Interviewer: What surface of the target does this minibinder cover?

Designer: The target is the bacterial XisI protein, and the covered surface is built largely from loops. One side is a greasy patch formed by a valine and a phenylalanine. Beside it lie a histidine and a polar stretch of aspartate and asparagine residues. All structures and outcomes here are model predictions, so experiments might show different effects on binding.

Interviewer: The target sequence is: MDSTNNQLNQYRAIIEQTLTDIANYIPQDNEAPHKTLFDRNADSYGVIEVGWDDYHRVHQFIIHVELINGKVWVQADNTDLNVTRELERAGIPKSAIVLGFHSPSVRPFTEYAIA

The starting binder is: RLISFRIDIGPLKAFASEGEIAREVAPAVFASLLNNFQYISDERIDSMFSLLEIVDEFTPEEALDKLKEIFENNGYEFEWEPEEDYYEVEYRRV

Predicted complex (target, then binder):
Amino acid sequence: MDSTNNQLNQYRAIIEQTLTDIANYIPQDNEAPHKTLFDRNADSYGVIEVGWDDYHRVHQFIIHVELINGKVWVQADNTDLNVTRELERAGIPKSAIVLGFHSPSVRPFTEYAIA
Amino acid sequence: RLISFRIDIGPLKAFASEGEIAREVAPAVFASLLNNFQYISDERIDSMFSLLEIVDEFTPEEALDKLKEIFENNGYEFEWEPEEDYYEVEYRRV
Repeated sequence: MDSTNNQLNQYRAIIEQTLTDIANYIPQDNEAPHKTLFDRNADSYGVIEVGWDDYHRVHQFIIHVELINGKVWVQADNTDLNVTRELERAGIPKSAIVLGFHSPSVRPFTEYAIA
Repeated sequence: RLISFRIDIGPLKAFASEGEIAREVAPAVFASLLNNFQYISDERIDSMFSLLEIVDEFTPEEALDKLKEIFENNGYEFEWEPEEDYYEVEYRRV
């Protein structure tokens, strides 16, 4: 129990740091900055783009990651940076990452966990 | 974004048939697409699965040409080159 909670807290810290680094790294328009949204209670973590492009509303998640049953689910990655590889480089093993943006039928063909 | 990778066939060349090598090559390309892109049309996924069902009827080069067609019909540029012990593959969304 305690070692499992320690691993989960390590994953949470990795997710938060990785998303923060990405939000700060991506060039952004001052009118549509990237912001992080972290909820450790729900284990839901995101980077959101909020603002305006001239008269067009900009409001969308560009990254969404969840921690579900001990696994890191990449639910959306609308960047060119491959958040999955960044999480992997930061120490989350491939066996603990699920590409949640793919249907279950194609996940076995990836190098990541099915669920 | 340009995706570039190699498919190592050196260990297989002395023992595997052309179709067995193609069965190694085509899934590697599919995996690269799935690992790197999330917005993949159902049509392209179906085309990939259809190819994989019959892939060992092809040489590795024929399989790569079929994959090139699938990618180019779906908004990608796709190139491949044979080398002594591997295939080099590059693609990008246009």

How do they meet?

Designer: The binder's first helix places Leu34 among the target's His102, Val106, Phe109 and Thr110. Binder residues Phe30, Ile45 and Phe49 also cover the greasy patch, while Asn35, Asn36 and the loop from Phe37 to Tyr39 supply hydrogen bonds. Each variant is compared with the incumbent, the best design up to that point.

Interviewer: What does F49G do?

Designer: It gives a far poorer predicted binder. Phe49, in the binder's second helix, rests against the target's Val106 and Phe109, and with glycine there is no reliable placement on the target. Glycine offers no side chain to cover the patch and tends to loosen helices, and either could matter. The starting design remains the incumbent.

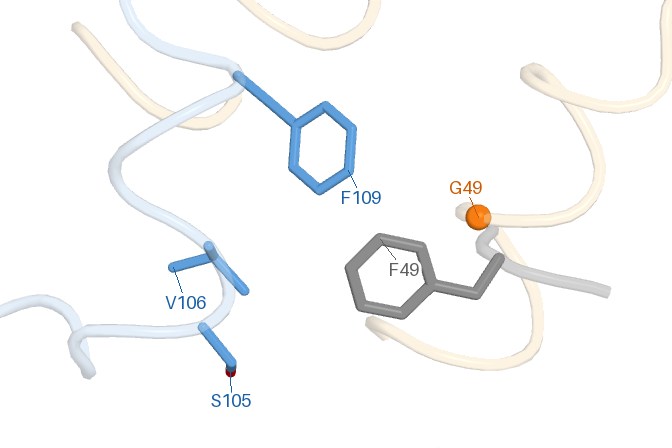
F49G is shown near target Ser105, Val106 and Phe109, with the old side chain in gray, the new in orange and target residues in blue. Throughout, dashed lines are the polar contacts of just the one model drawn; some don't hold up in repeat predictions, and the text doesn't count them.

Interviewer: And F49K, at the same position?

Designer: That is predicted to be beneficial, and it becomes the incumbent. Lys49 keeps the contact with target Phe109 but gives up Val106, and binder Tyr39 stops leaning on target Asn78. Those losses don't explain a gain. Possibly lysine suits the edge of the patch, where its hydrocarbon stem can lie against a ring while its charged tip stays in water.

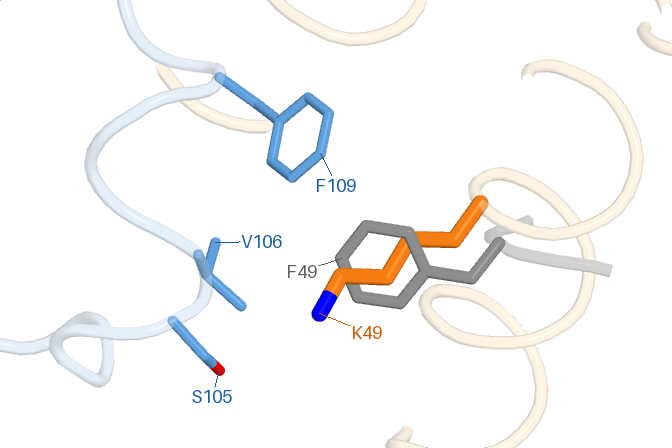
F49K is shown with target Ser105, Val106 and Phe109.

Interviewer: What about N36Q together with L52F?

Designer: The pair is expected to be a much weaker binder and is dropped. In the incumbent, Asn36 of the first helix hydrogen-bonds to target Asn82, and Leu52 of the second touches target Phe109. The variant has no dependable bound arrangement. A longer amide could overshoot its partner, or a ring could crowd Phe109, but this variant cannot separate the two.

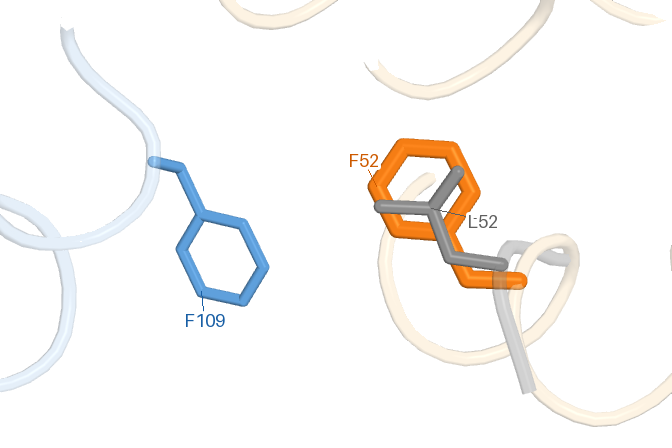
L52F is shown beside target Phe109.

Interviewer: How do F30V and K49H fare together?

Designer: They make a poorer predicted binder, so neither is kept. Phe30, in the binder's first helix, lies against target Phe109, whereas the shorter valine has no lasting contact with the target. His49 still touches Phe109, as lysine does. The lost ring contact is a plausible cause, though the histidine may contribute.

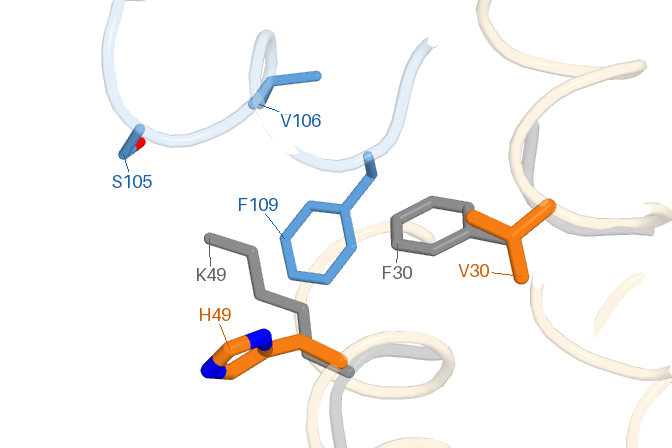
K49H and F30V are shown with target Ser105, Val106 and Phe109.

Interviewer: What happens with Y39L, in the binder's loop?

Designer: It is predicted to be deleterious, and tyrosine stays. Tyr39 hydrogen-bonds to target Asn78, while leucine, which has no polar group on its side chain, falls out of regular contact. The backbone hydrogen bond from binder Phe37 to target His102 also disappears, suggesting that the change disturbs the neighboring part of the loop.

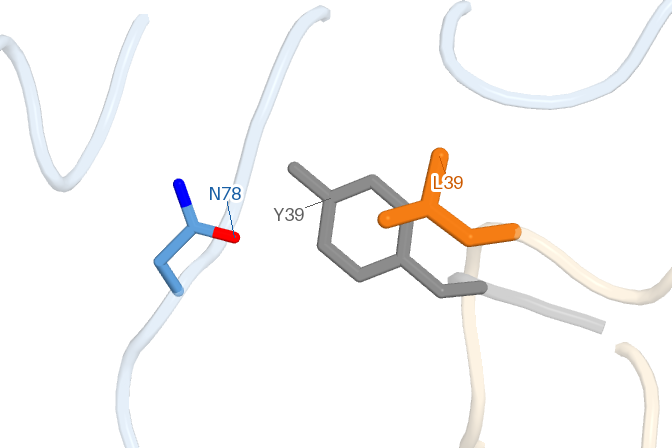
Y39L is shown beside target Asn78.

Interviewer: And L52A?

Designer: That variant is a much poorer predicted binder and is set aside. Leu52 sits against target Phe109, and with alanine the complex can no longer be modelled with confidence. A methyl group is probably too short to cover the ring. Leucine may also help support the binder's own helices.

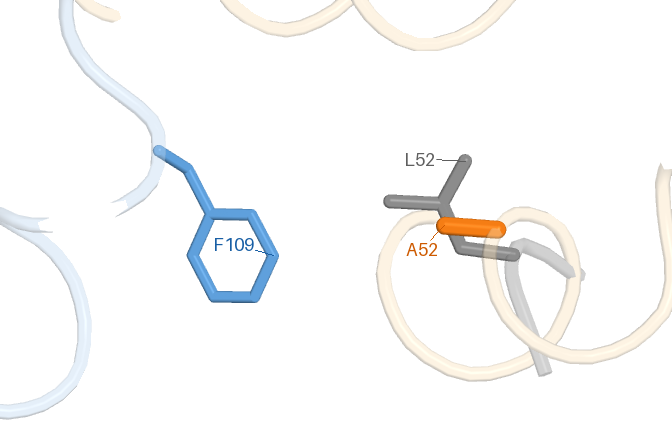
L52A is shown beside target Phe109.

Interviewer: What does P27R do?

Designer: It is expected to give a stronger binder, and it joins Lys49 in the incumbent. Neither proline nor arginine at this position in the first helix has a sustained contact with the target, so the contacts offer no explanation. Proline lacks the backbone NH used in helical hydrogen bonding, so replacing it might steady the helix that carries Phe30 and Leu34.

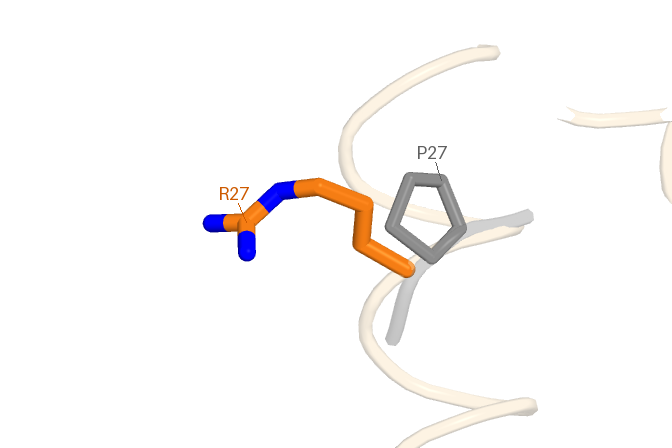
P27R is shown, with no target residue close enough to be drawn.

Interviewer: How about L34Y?

Designer: The predicted effect is strongly deleterious, and Leu34 is retained. The leucine nestles among target His102, Val106, Phe109 and Thr110, and its backbone hydrogen-bonds to His102. With tyrosine, no convincing docked position emerges. A long, rigid ring tipped with a hydroxyl probably fits poorly in that space.

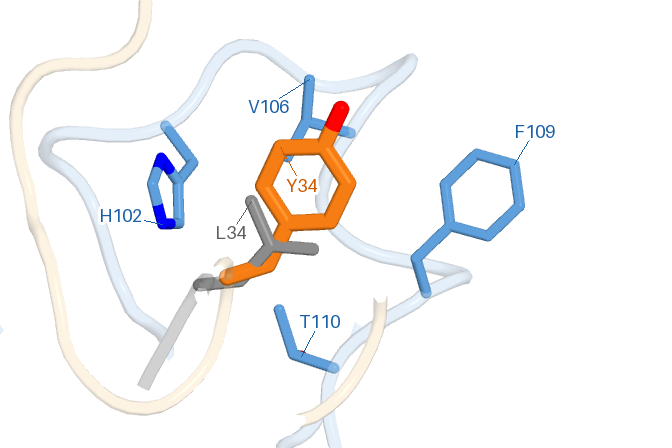
L34Y is shown with target His102, Val106, Phe109 and Thr110.

Interviewer: And R44M, in the second helix?

Designer: This one is a better predicted binder, so Met44 is carried forward. Neither the arginine nor the methionine touches the target consistently, which leaves the gain unexplained by contacts. Trading a charge for a flexible, nonpolar side chain might alter how the binder packs next to its own Ile45, but that is conjecture.

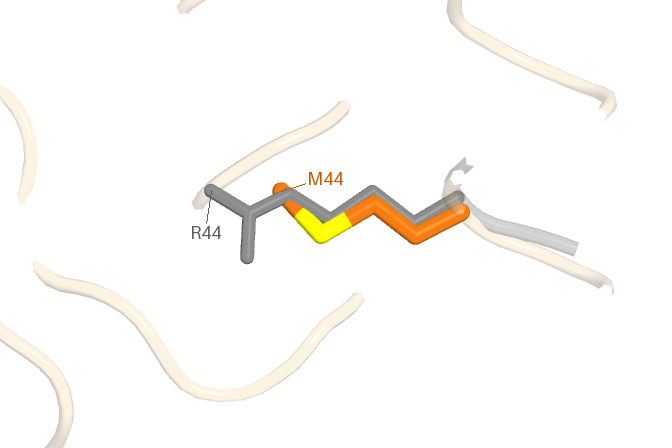
R44M is shown, with no target residue near enough to appear.

Interviewer: What does L34F give?

Designer: It gives a far poorer predicted binder, and the incumbent stands. Phe34 keeps the backbone hydrogen bond to target His102 and still touches His102, Val106 and Phe109, but it loses Thr110. Since phenylalanine has no hydroxyl, that group cannot be the whole trouble with tyrosine. The site seems sensitive to shape, even when the replacement is hydrophobic.

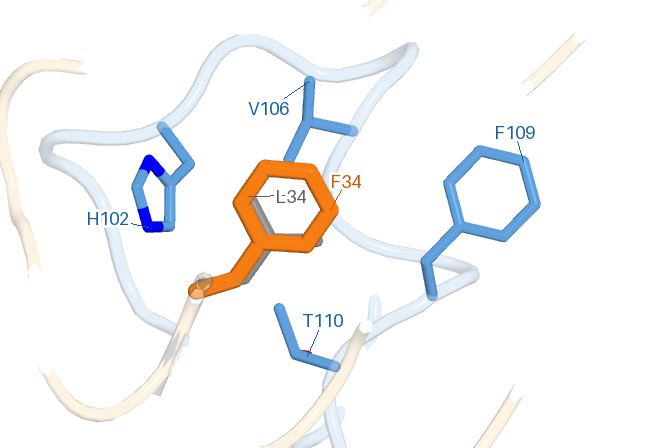
L34F is shown with target His102, Val106, Phe109 and Thr110.

Interviewer: What about Y39D with K49F?

Designer: That combination is expected to be a weaker binder and is not adopted. Binder Tyr39 only grazes target Asn78 in this incumbent, and aspartate has no persistent contact at all. Phe49 regains target Val106 alongside Phe109. The result agrees with the earlier preferences for tyrosine at 39 and lysine at 49, though each change's share is unknown.

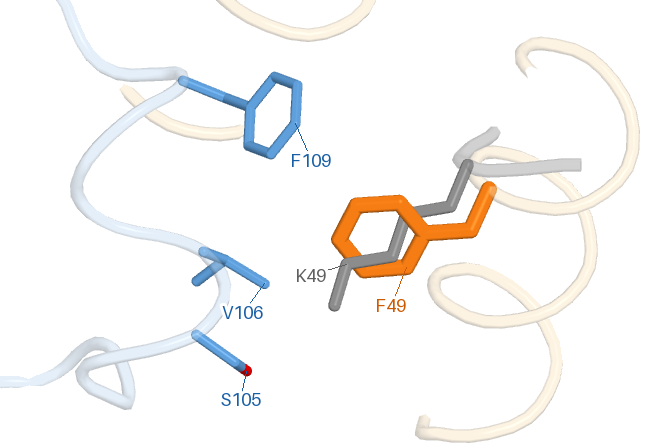
K49F is shown with target Ser105, Val106 and Phe109.

Interviewer: How does I45W fare?

Designer: It is predicted to be highly deleterious, so isoleucine stays. Ile45, in the second helix, meets target Val106, and tryptophan reaches Phe109 as well. Binder Gln38 gains contact with target Asp77, but binder Leu34 loses Thr110. The bulky ring may shift the binder out of its fit. The same Thr110 contact vanishes with L34F, which hints that how Leu34 sits matters more than touching extra residues.

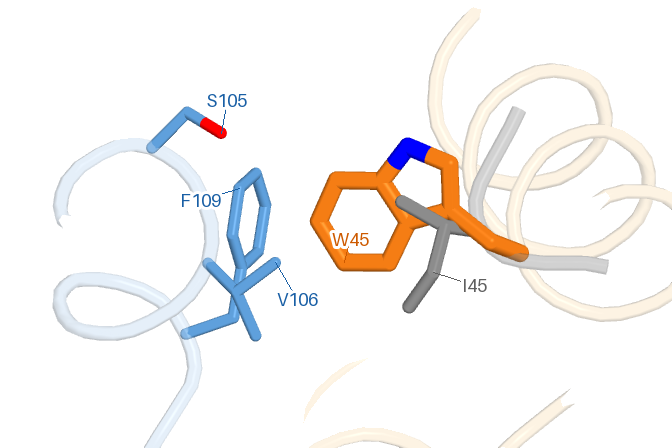
I45W is shown with target Ser105, Val106 and Phe109.

Interviewer: And L34I?

Designer: Here the binder is expected to be far weaker, and the change is discarded. In place of leucine's contacts around target His102 and Phe109, there is no trustworthy binding mode. Isoleucine is the same size as leucine, but it branches next to the backbone and is somewhat less comfortable in helices. With the aromatic results, this points to a need for leucine's particular shape.

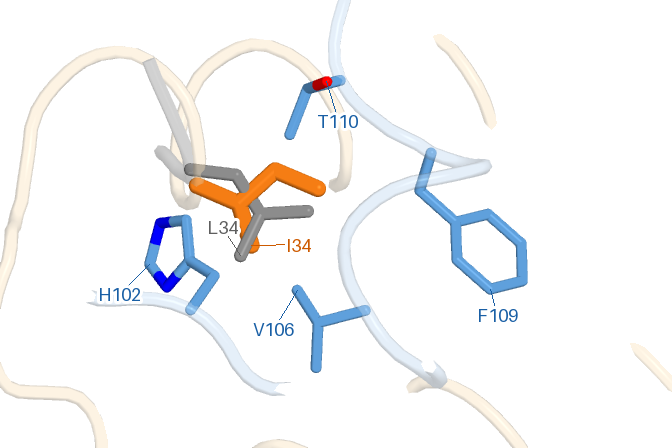
L34I is shown with target His102, Val106, Phe109 and Thr110.

Interviewer: What happens with Q38L?

Designer: A much poorer predicted binder results, and glutamine is kept. From the binder's loop, Gln38 hydrogen-bonds to target Asn78 and the backbone of Asp77 while lying against Phe101. Leucine preserves only the Phe101 contact, and the bond from binder Phe37 to target His102 goes too. The amide likely anchors the loop by satisfying polar groups that leucine can only cover.

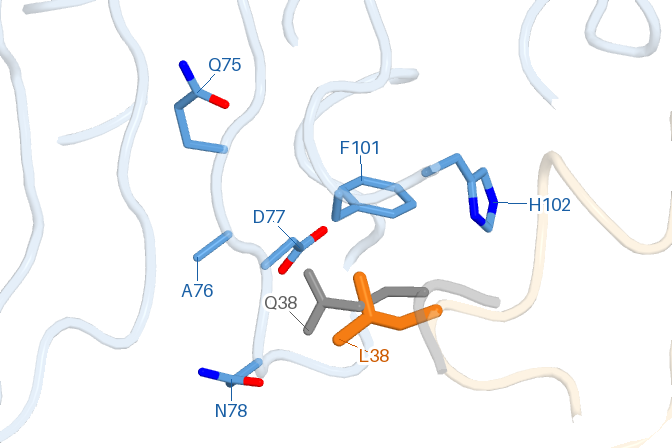
Q38L is shown with target Gln75, Ala76, Asp77, Asn78, Phe101 and His102.

Interviewer: What about R1P with L52F?

Designer: Together they are predicted to be deleterious, and neither goes forward. Arg1, at the binder's start, brushes target Thr79, Asp80 and Leu81, and proline loses that light touch. Phe52 contacts target Phe109 as leucine does, and binder Lys49 gains a hydrogen bond to target Ser105. These contacts don't clearly explain the decline. Both variants containing L52F fare worse, but each carries a second change.

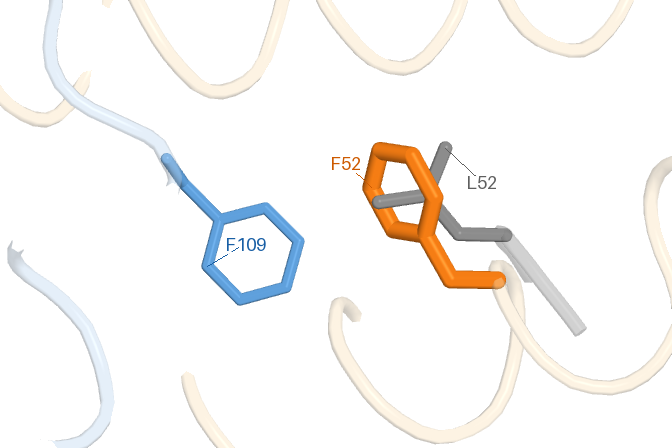
L52F is shown next to target Phe109.

Interviewer: How do N35D and S41P do?

Designer: The pair is predicted to be roughly neutral, so the incumbent is unchanged. Asn35, in the first helix, hydrogen-bonds to target Glu111, including its backbone, and touches both Glu111 and Tyr112. Asp35 keeps only Tyr112. Loop position 41 stays clear of steady target contact as either serine or proline. Those hydrogen bonds may be dispensable, or the proline may offset their loss.

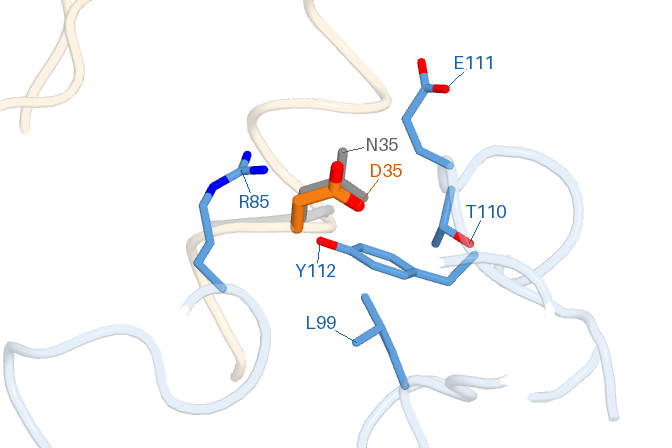
N35D is shown with target Arg85, Leu99, Thr110, Glu111 and Tyr112.

Interviewer: And N35D with L67G?

Designer: This variant is a better predicted binder, and both changes enter the incumbent. Asp35 hydrogen-bonds to the backbone of target Glu111 and touches Glu111 and Tyr112, though it gives up asparagine's other bond to Glu111 and puts like charges close together. Position 67, in the binder's third helix, has no stable target contact before or after. The contacts don't account for the gain, and neither change can be credited alone.

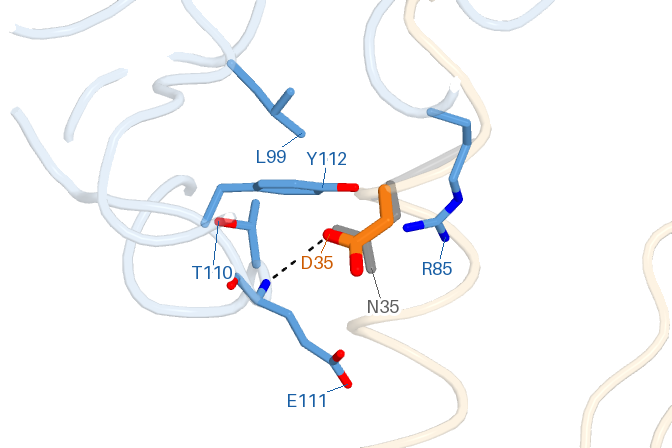
N35D is shown among target Arg85, Leu99, Thr110, Glu111 and Tyr112.

Interviewer: Which design comes out best overall?

Designer: The one carrying P27R, N35D, R44M, F49K and L67G. It is expected to be a much stronger binder than the start, and its interface is modelled with confidence.

Its sequence is: RLISFRIDIGPLKAFASEGEIAREVARAVFASLLDNFQYISDEMIDSMKSLLEIVDEFTPEEALDKGKEIFENNGYEFEWEPEEDYYEVEYRRV

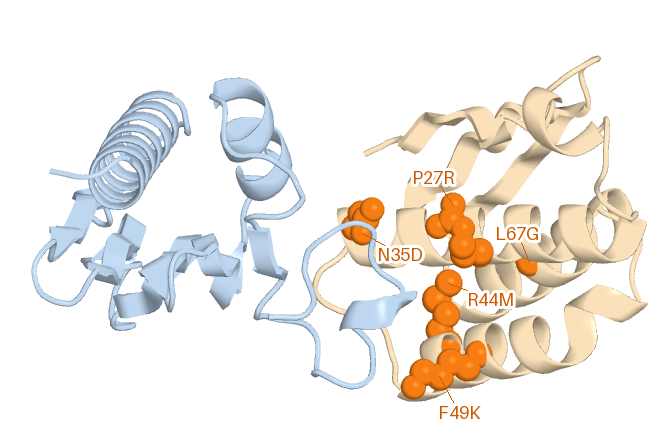
The whole final complex is shown with the target in pale blue, the binder in pale orange and the side chains that differ from the start as orange spheres.

Interviewer: So what does this target want from a binder?

Designer: The predictions favor a closely fitted hydrophobic center around target Val106 and Phe109. Binder position 34 wants leucine, with its backbone bonded to target His102, and tyrosine, phenylalanine and isoleucine all fare badly there. Around it, they favor keeping Ile45 and Leu52, and probably Phe30, with lysine preferred at 49. Glycine at 49, alanine at 52 and tryptophan at 45 are to be avoided.

On the polar side, they favor Gln38 bonding to target Asp77 and Asn78, with Tyr39 beside it. Leucine at either position costs those residues' hydrogen bonds and the one from binder Phe37 to target His102. Binder Asn36 is worth keeping opposite target Asn82, although it is never changed alone, and position 35 accepts asparagine or aspartate near target Glu111. Away from the interface, the predictions favor Arg27 and Met44, so the residues that shape the binder itself deserve attention too.